# Designing a minibinder for an ABC transporter domain-containing protein

The target, an ABC transporter domain-containing protein: MITVEHLTKCYGDFMAVSDLSFEIDEGHVYGFLGPNGAGKSTTMNIMAGCLSATEGKVIIDGHDIFEEPEKAKKLIGYLPEQPPLYMNETPVEYLKFVGAAKGLKGRELQRQVEEVIGQVRIDEVKNRLISKLSKGYRQRVGIAQALLGNPKVIILDEPTVGLDPIQIIEIRDLIKELGQTHTVILSSHILSEVQAVCGKVLIIARGKLAAFDEPENLEKLMLASNGITFTAEATGEDAARILSAMKSVTEWTFEDKGDGTVEIHAKTEDSNSRDICRRLFFAFAAEGKAILSMTSKKANLEDVFIELTEGESGVERSGDREEQDIPAVADDAGNTQDFRKTEDSGSAEDSGNAENSGNMQEAGNAENSGSDSAESEGTDE

The starting binder: MELEEILKVFEKRAKEEGLDKDSAKYNYSKVYIFLFGRGVVIEDEEEANEKLDETFKFVEEYLSE

A model of the two together, with the target as the first chain:
Amino acid sequence: MITVEHLTKCYGDFMAVSDLSFEIDEGHVYGFLGPNGAGKSTTMNIMAGCLSATEGKVIIDGHDIFEEPEKAKKLIGYLPEQPPLYMNETPVEYLKFVGAAKGLKGRELQRQVEEVIGQVRIDEVKNRLISKLSKGYRQRVGIAQALLGNPKVIILDEPTVGLDPIQIIEIRDLIKELGQTHTVILSSHILSEVQAVCGKVLIIARGKLAAFDEPENLEKLMLASNGITFTAEATGEDAARILSAMKSVTEWTFEDKGDGTVEIHAKTEDSNSRDICRRLFFAFAAEGKAILSMTSKKANLEDVFIELTEGESGVERSGDREEQDIPAVADDAGNTQDFRKTEDSGSAEDSGNAENSGNMQEAGNAENSGSDSAESEGTDE
Amino acid sequence: MELEEILKVFEKRAKEEGLDKDSAKYNYSKVYIFLFGRGVVIEDEEEANEKLDETFKFVEEYLSE
């Protein structure tokens, strides 16, 4: 069990995290989400022991990380986004050093090294130089180092960043497996991957806990976001005329595609999406305007994330709108060290989102995937 | 002082001592710092250098085995 009690982190007058409280049960996978500058990285760094808090407590399995750091540190395995791998070593050699540094010796060191190699499935490559491994295998070595010392909590910072789609699936499956025997806390810039892997999601906005629930429960909060998206062979004027005659459509917007079609986003008060789609079909057909595609839109975790991080409508007890005094100065405070990386991208206070997306657009990863292999595709002749 | 800042102190000291960035001593020291720098409060560069002395000692002893 992990308990965070009234956690506060200040950098001078700037409060990066303000009175944050939550509990994490054992044996699950938790996703940590928030826009850049919301306190996400600060909170994870404090939980991982990389950063101290100004006030509050982080208690891991009964040990306060601030009062008993050596005991709490042994309960935590940590994979940073850029793990310090020694590229001129093999996984076996590297993991033996890590285990020794964590105080493991003799047979227990060897046993744990062999165990974690099996857990992350790197047996085939355990004796190859890390410099010769794909990024996916390097990530597995990084997870293996976090597992050494038999920690109860595994903290993974952006564990899928920079991987190709097949490698991402493999890492997600590994994380799911680890969640059966460990408490796993991860961050990700990709909300759909959080939904695929995490049983619960923590959303942090403006230094406060905005939500903490299962993704499905969070999505239910966005029932009013449902609508119909379709493309018609019509002008925007014709589409507006047809839609304005339909009482079941309350609002719409459209985008002229310039090729004789218009894309329409329609909202409805009627929850029966099939009935609305049928009415749209016949209304446009009666005017001789073909509908080329039609899709019901349902709220997703991204919609929830946007609503909670902009609106702060509270699943929380705080009820504090005074956070508006943070944004103007935040660029220079402690969060701006992380913000500095994202502000270079030019996104306003959303630089965490932009940085996450920008980094994922692959500063060169694609080429590694394309050539790493035993191109045995050649032939078996 | 945070882990990232401790690593900057290490880089400065490694440069002053002429430590080869490809060497085992350099790379294992970075790994060791990553491991110890969590949950430790280091107030200034002087204390950081004391912990780096311990780091280099551990790594040198490990490599001599």

Nothing here is tested in a laboratory: every structure and every effect on binding is a computed prediction.

## The binder's second and third helices

With glutamate in place of Tyr62, in the binder's third helix, how does predicted binding compare with the starting design?

Result: It is comparable. Tyrosine lies against target Phe97 and Ala100, while glutamate keeps only Phe97, so the Ala100 contact seems dispensable here. The starting design remains the running best.

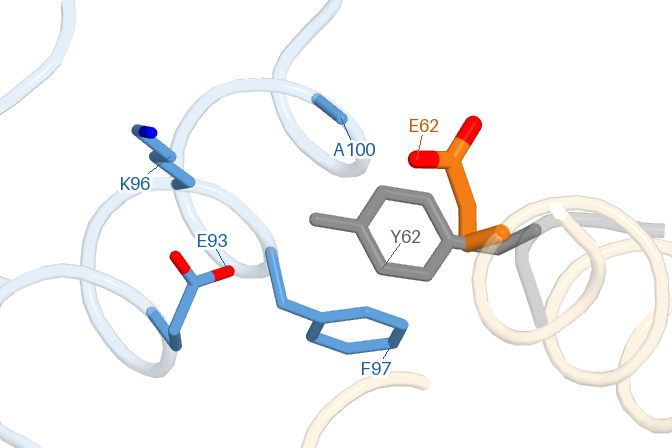
Glutamate in place of Tyr62 near target Phe97 and Ala100, with the old side chain gray, the new one orange and target residues blue. Each close-up shows one of several predicted models, with close polar atoms joined by dashes; the text goes by what most predictions agree on, which may be fewer bonds.

Is a variant with phenylalanine in place of Leu35, in the second helix, and leucine in place of both Phe58 and Tyr62 better, worse or tied?

Result: Much worse, by prediction. Residue 35 trades target Val98 for Gln145, and residue 58 loses target Phe97, Ala100 and Ala101, while Leu62 keeps tyrosine's partners. Lost hydrophobic packing is a plausible cause, though the changes cannot be separated here.

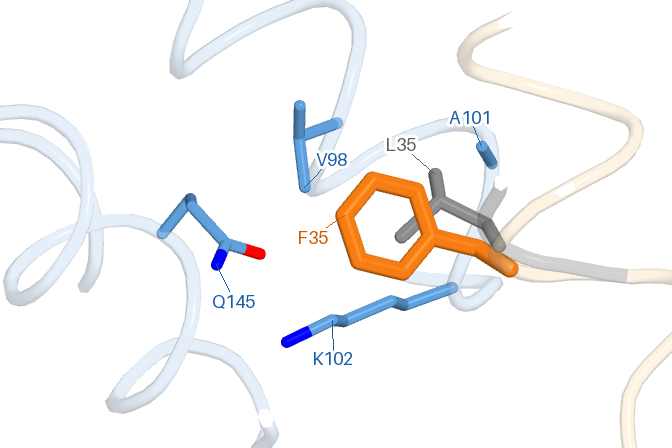
Phenylalanine in place of Leu35, with target Val98, Ala101, Lys102 and Gln145.

Could isoleucine in place of Val31, in the second helix, weaken the interaction?

Result: Unlikely; it is predicted to strengthen it. Both side chains touch target Tyr94 and Phe97, but isoleucine reaches Tyr86 instead of Pro84. Its extra carbon probably fills this aromatic pocket better. This variant becomes the running best.

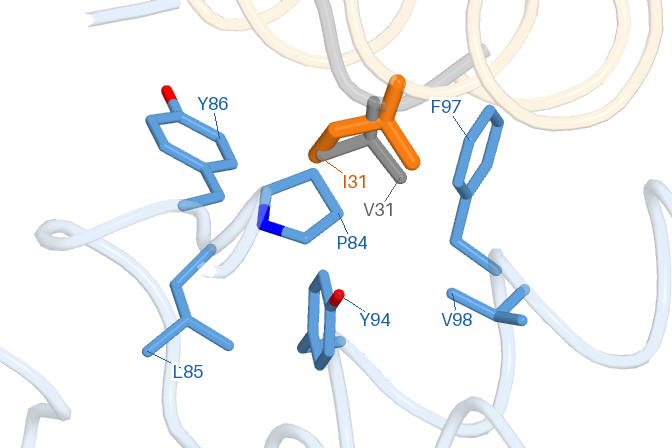
Isoleucine in place of Val31, among target Pro84, Tyr86, Tyr94 and Phe97.

## Around target Leu51 and Tyr86

If we put glutamine in place of Glu2 at the N-terminus, with proline in place of Ala24 and tryptophan in place of Tyr32 in the second helix, do we lose affinity?

Result: Yes, predicted affinity falls sharply. Residue 2 loses its salt bridge to target Lys9 and its hydrogen bonds to Ser52. Proline, which has no backbone NH, loses alanine's hydrogen bond to target Tyr86 and only grazes the ring. Trp32 keeps target Phe97 and Ala101.

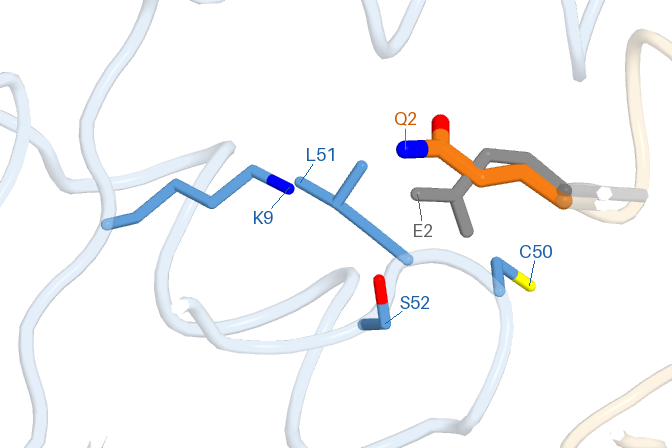
Glutamine in place of Glu2 near target Lys9, Leu51 and Ser52, with the old binder laid onto the new pose.

Would isoleucine in place of Leu3 (first helix), methionine in place of Ser23 (a loop) and arginine in place of Asn27 (second helix) give a stronger or weaker binder?

Result: A much weaker one is predicted. Ile3 still meets target Cys50 and Arg27 still meets Tyr86, while Met23 loses serine's faint touch on Tyr86. The binder shifts, but these small contact differences do little to explain the loss.

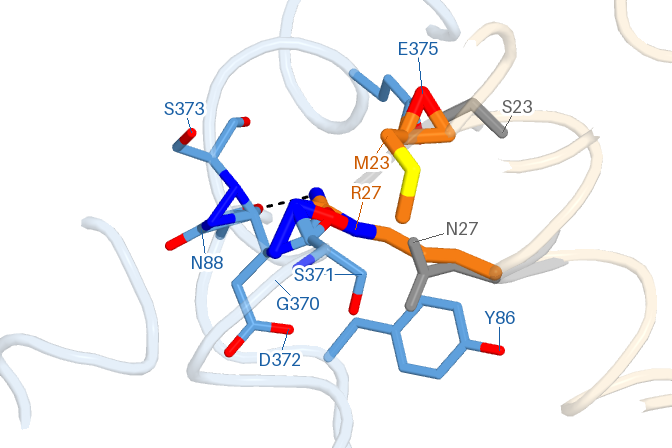
Arginine in place of Asn27 and methionine in place of Ser23 near target Tyr86 and Asn88, with the old binder laid onto the new pose.

## The third helix at target Phe97

With leucine in place of Phe58 alone, how does the binder compare with the running best?

Result: It is predicted to bind far worse. Phenylalanine covers target Phe97, Ala100 and Ala101, whereas leucine holds none of them steadily. Being hydrophobic is apparently not enough without the ring's reach. This change could account for much of the earlier loss in the variant that contained it.

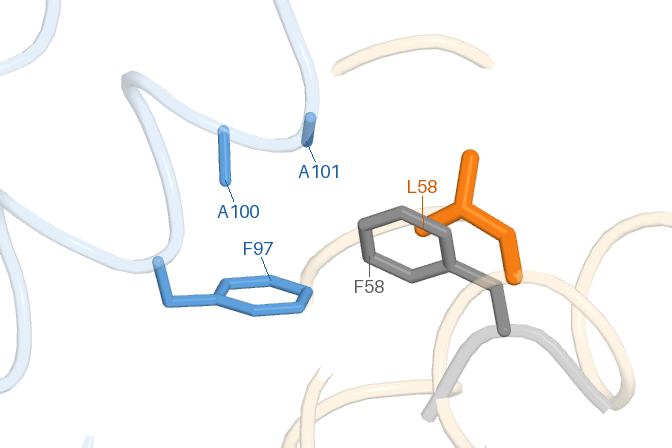
Leucine in place of Phe58, with target Phe97, Ala100 and Ala101.

Which label fits leucine in place of Tyr62 alone: better, worse or tie?

Result: Worse, as modelled. Leucine keeps target Phe97 and Ala100 and adds Ala101, but the pose shifts and a hydrogen bond to the Phe97 backbone disappears. That bond may matter; tyrosine did not make it in the starting design, where glutamate was tolerated.

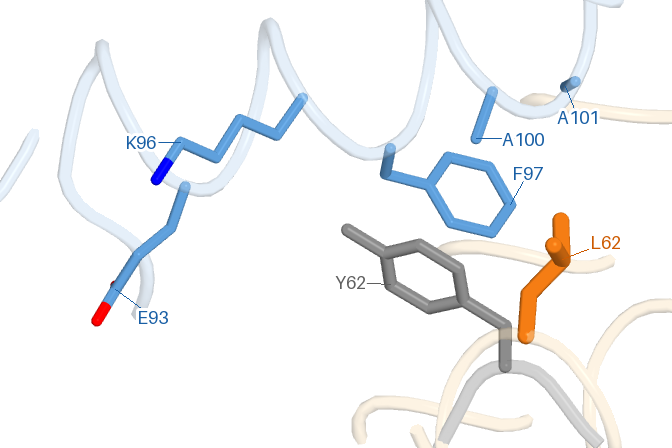
Leucine in place of Tyr62, with target Phe97, Ala100 and Ala101.

## The N-terminus and the second helix's surroundings

Could glutamate in place of loop residue Asp22, arginine in place of Asn27 and aspartate in place of Leu35 weaken the interaction?

Result: Yes, a large weakening is predicted. Arg27 forms a salt bridge with target Glu89, but the binder shifts and its residues 22, 24, 27 and 28 all leave target Tyr86. Asp35 gives up target Val98 for a backbone hydrogen bond to Lys73. The new polar contacts seem poor compensation for the lost packing.

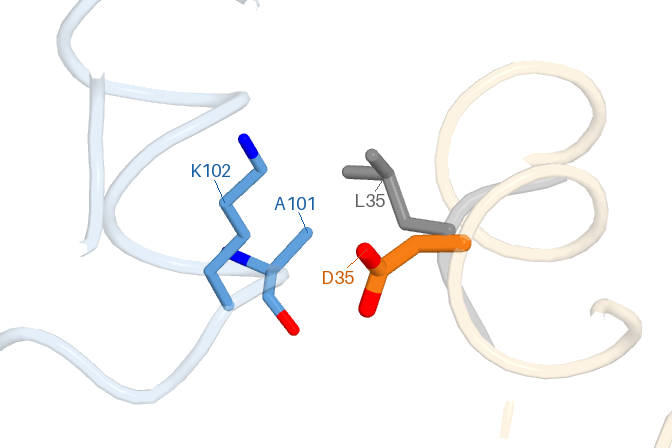
Aspartate in place of Leu35 near target Ala101 and Lys102, with the old binder laid onto the new pose.

Do we lose affinity with only glutamine in place of Glu2?

Result: No, predicted affinity is kept, and the running best stands. The salt bridge to target Lys9 goes and the pose shifts, but the neutral amide still touches Leu51 and hydrogen-bonds to Ser52. The charge looks unnecessary, which points to Pro24, Trp32 or the combination for the earlier loss.

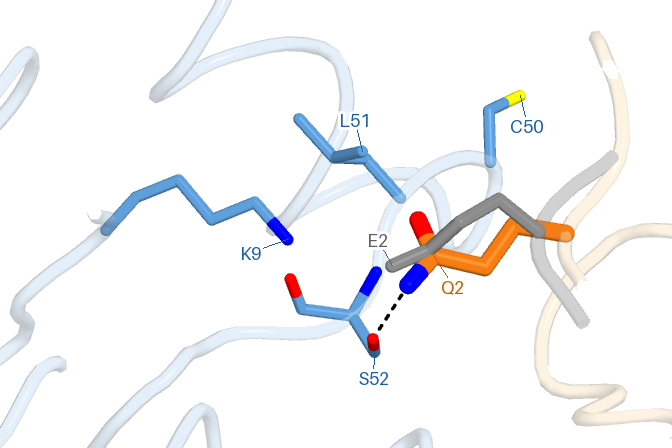
Glutamine in place of Glu2, with target Lys9, Cys50, Leu51 and Ser52.

Would you call the binder with leucine in place of Ser23 stronger or weaker?

Result: Far weaker, in the prediction. Both residues merely brush target Tyr86, so the contacts do not explain it. Serine often caps the start of a helix, and losing that role could unsettle this region.

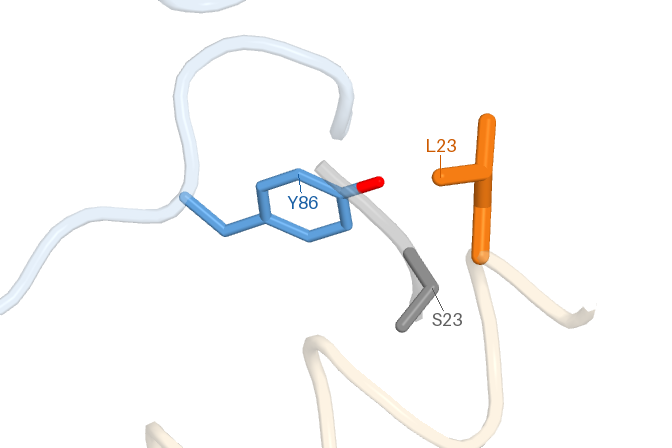
Leucine in place of Ser23, beside target Tyr86.

How does methionine in place of Asn27 compare with the running best?

Result: It is expected to bind much worse. Asparagine rests on target Tyr86; methionine finds no lasting partner, and the binder adopts a different pose. Together with the arginine variants, this suggests that long side chains fit poorly here.

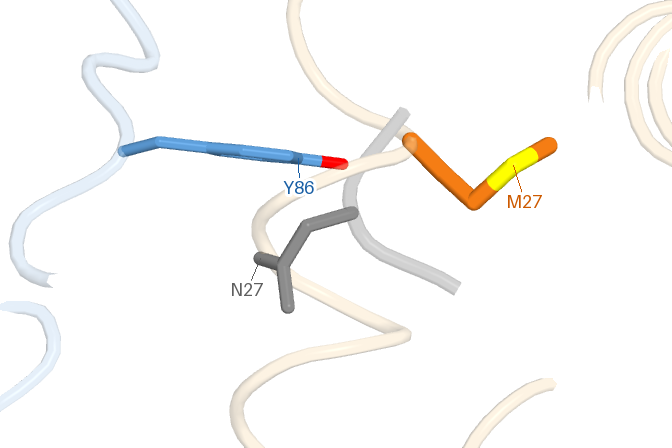
Methionine in place of Asn27, beside target Tyr86.

## The binder's loops and helical core

Is a variant with aspartate in place of Glu2, glutamine in place of Phe36 (second helix) and leucine in place of Val41 (the following loop) better, worse or tied?

Result: Better, by prediction, and all three changes carry forward. Asp2 keeps the hydrogen bonds to target Ser52 without the Lys9 salt bridge. Gln36 retains the backbone bond to target Lys73, and Leu41 loses a marginal contact with Phe66. As the pose shifts, binder Leu3 gains a backbone bond to target Cys50 and binder Val40 meets Pro69, while binder Arg38 loses some contacts. No single change can be credited.

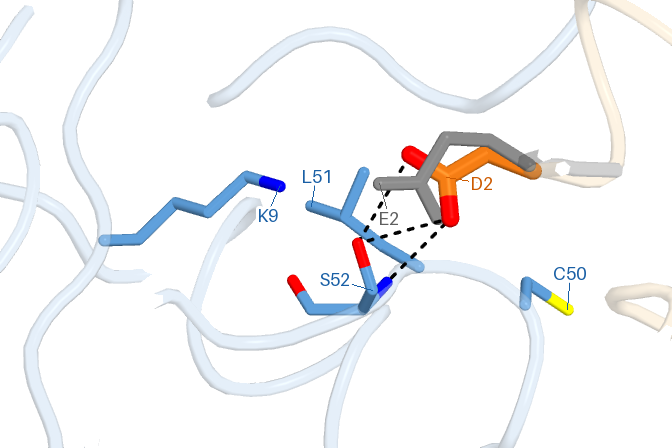
Aspartate in place of Glu2, with target Lys9, Cys50, Leu51 and Ser52.

Could isoleucine in place of Leu52 and serine in place of Thr55, both in the third helix, weaken the interaction?

Result: Unlikely; the pair is predicted to strengthen it and joins the running best. Neither position contacts the target steadily, before or after, so the effect is presumably indirect, through helix packing. The binder shifts: its Glu4 takes over the backbone bond to target Cys50, and its Asp22 and Gln36 gain hydrogen bonds to target Asn88 and Lys73, although its residues 31 and 32 each lose a contact.

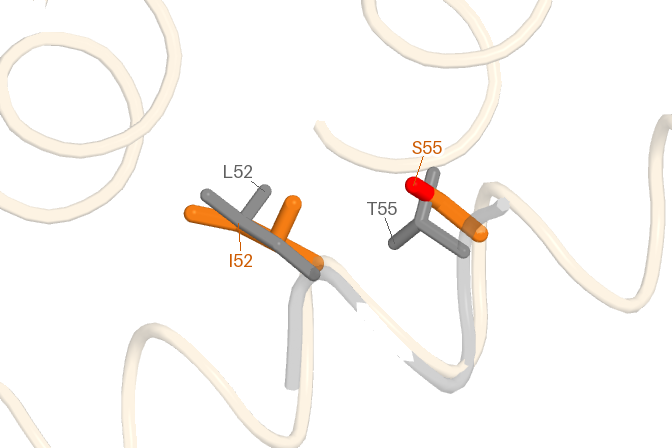
Isoleucine in place of Leu52 and serine in place of Thr55, with no target residue close enough to be drawn.

If we put tryptophan in place of Tyr28 and phenylalanine in place of Tyr32, both in the second helix, do we lose affinity?

Result: No, predicted affinity holds, leaving the running best unchanged. Trp28 adds target Tyr94 and Phe32 adds Phe97, but the hydrogen bond from residue 28 to target Glu89 goes, as do those from binder Asp22 to target Tyr86 and Asn88. Extra packing may simply offset the lost bonds.

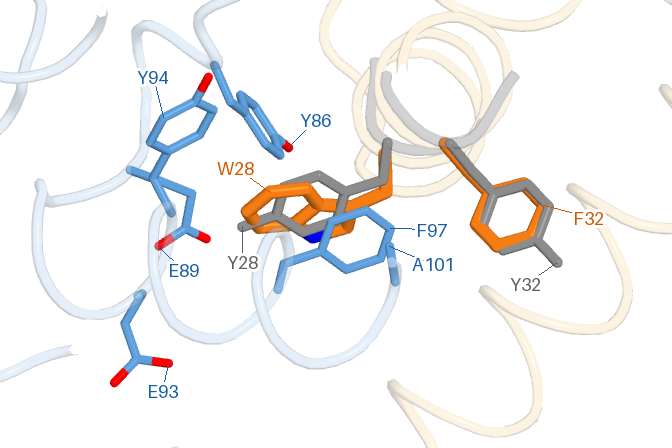
Tryptophan in place of Tyr28 and phenylalanine in place of Tyr32, with target Tyr86, Glu89, Tyr94, Phe97 and Ala101.

Would tyrosine in place of Phe34, in the second helix, and histidine in place of Phe58 make a stronger or weaker binder?

Result: Weaker, as computed. Tyr34 keeps target Tyr78, Pro80 and Pro84, but the smaller, more polar His58 loses Phe97, Ala100 and Ala101. That echoes leucine at 58, though the new hydroxyl at 34 could also contribute.

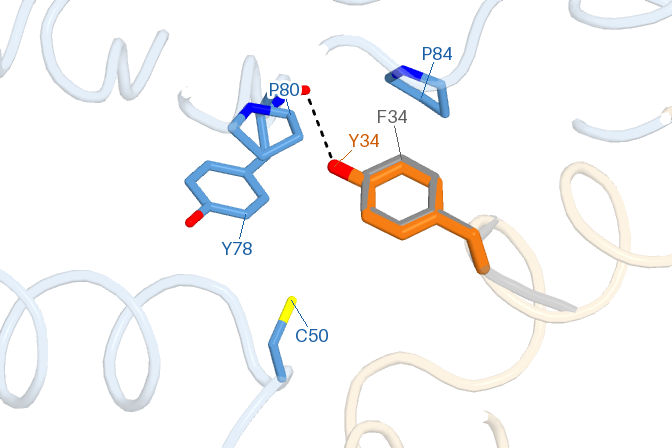
Tyrosine in place of Phe34 near target Tyr78, Pro80 and Pro84, with the old binder laid onto the new pose.

With tryptophan in place of Asp22, arginine in place of loop residue Gly39 and asparagine in place of Tyr62, how does the binder compare with the running best?

Result: It is predicted to bind far worse. Trp22 keeps the backbone bond to target Tyr86 but loses Asn88. Arg39 gains a salt bridge to target Glu70 but loses glycine's backbone bond to Gly49, and Asn62 leaves target Phe97. The pose shifts and the backbone bond to target Cys50 also goes, so the cost may be spread over several sites.

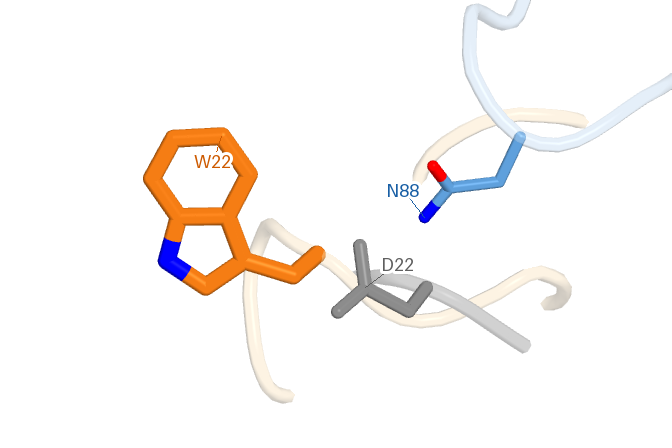
Tryptophan in place of Asp22, near target Asn88.

## What the predictions favor

The best design carries Asp2, Ile31, Gln36, Leu41, Ile52 and Ser55, and is predicted to bind far better than the start.

Its sequence: MDLEEILKVFEKRAKEEGLDKDSAKYNYSKIYIFLQGRGVLIEDEEEANEKIDESFKFVEEYLSE

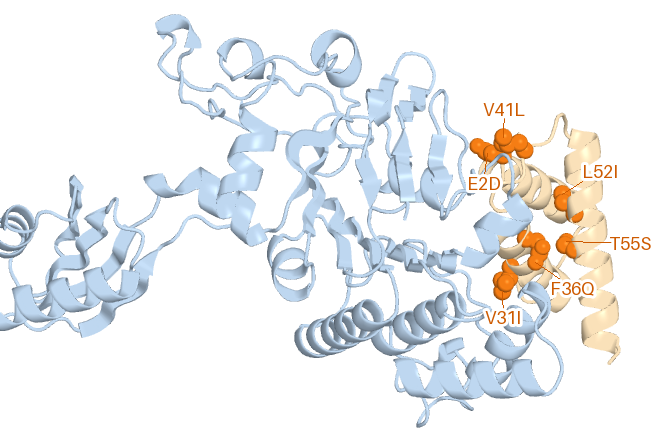
The final complex, with the target pale blue, the binder pale orange and side chains that differ from the start as orange spheres.

The predictions favor hydrophobic cover for the target's Tyr94–Ala101 surface: phenylalanine at binder position 58, isoleucine at 31 and preferably tyrosine at 62. The best design also keeps Leu35 on target Val98, Phe34 on target Tyr78 and its neighboring prolines, and aromatic rings at 28 and 32.

Around target Tyr86, they favor the binder's compact Asp22, Ser23, Ala24 and Asn27. At the other edge, the best design relies on hydrogen bonds: from a polar residue 2 to target Ser52, from Gln36 to target Lys73, and from the backbone of residues 4 and 39 to target Cys50 and Gly49. Positions 52 and 55 appear to help from behind the interface.

The predictions argue against shrinking Phe58, putting bulky side chains at 23 or 27, or trading packing and backbone bonds for a salt bridge.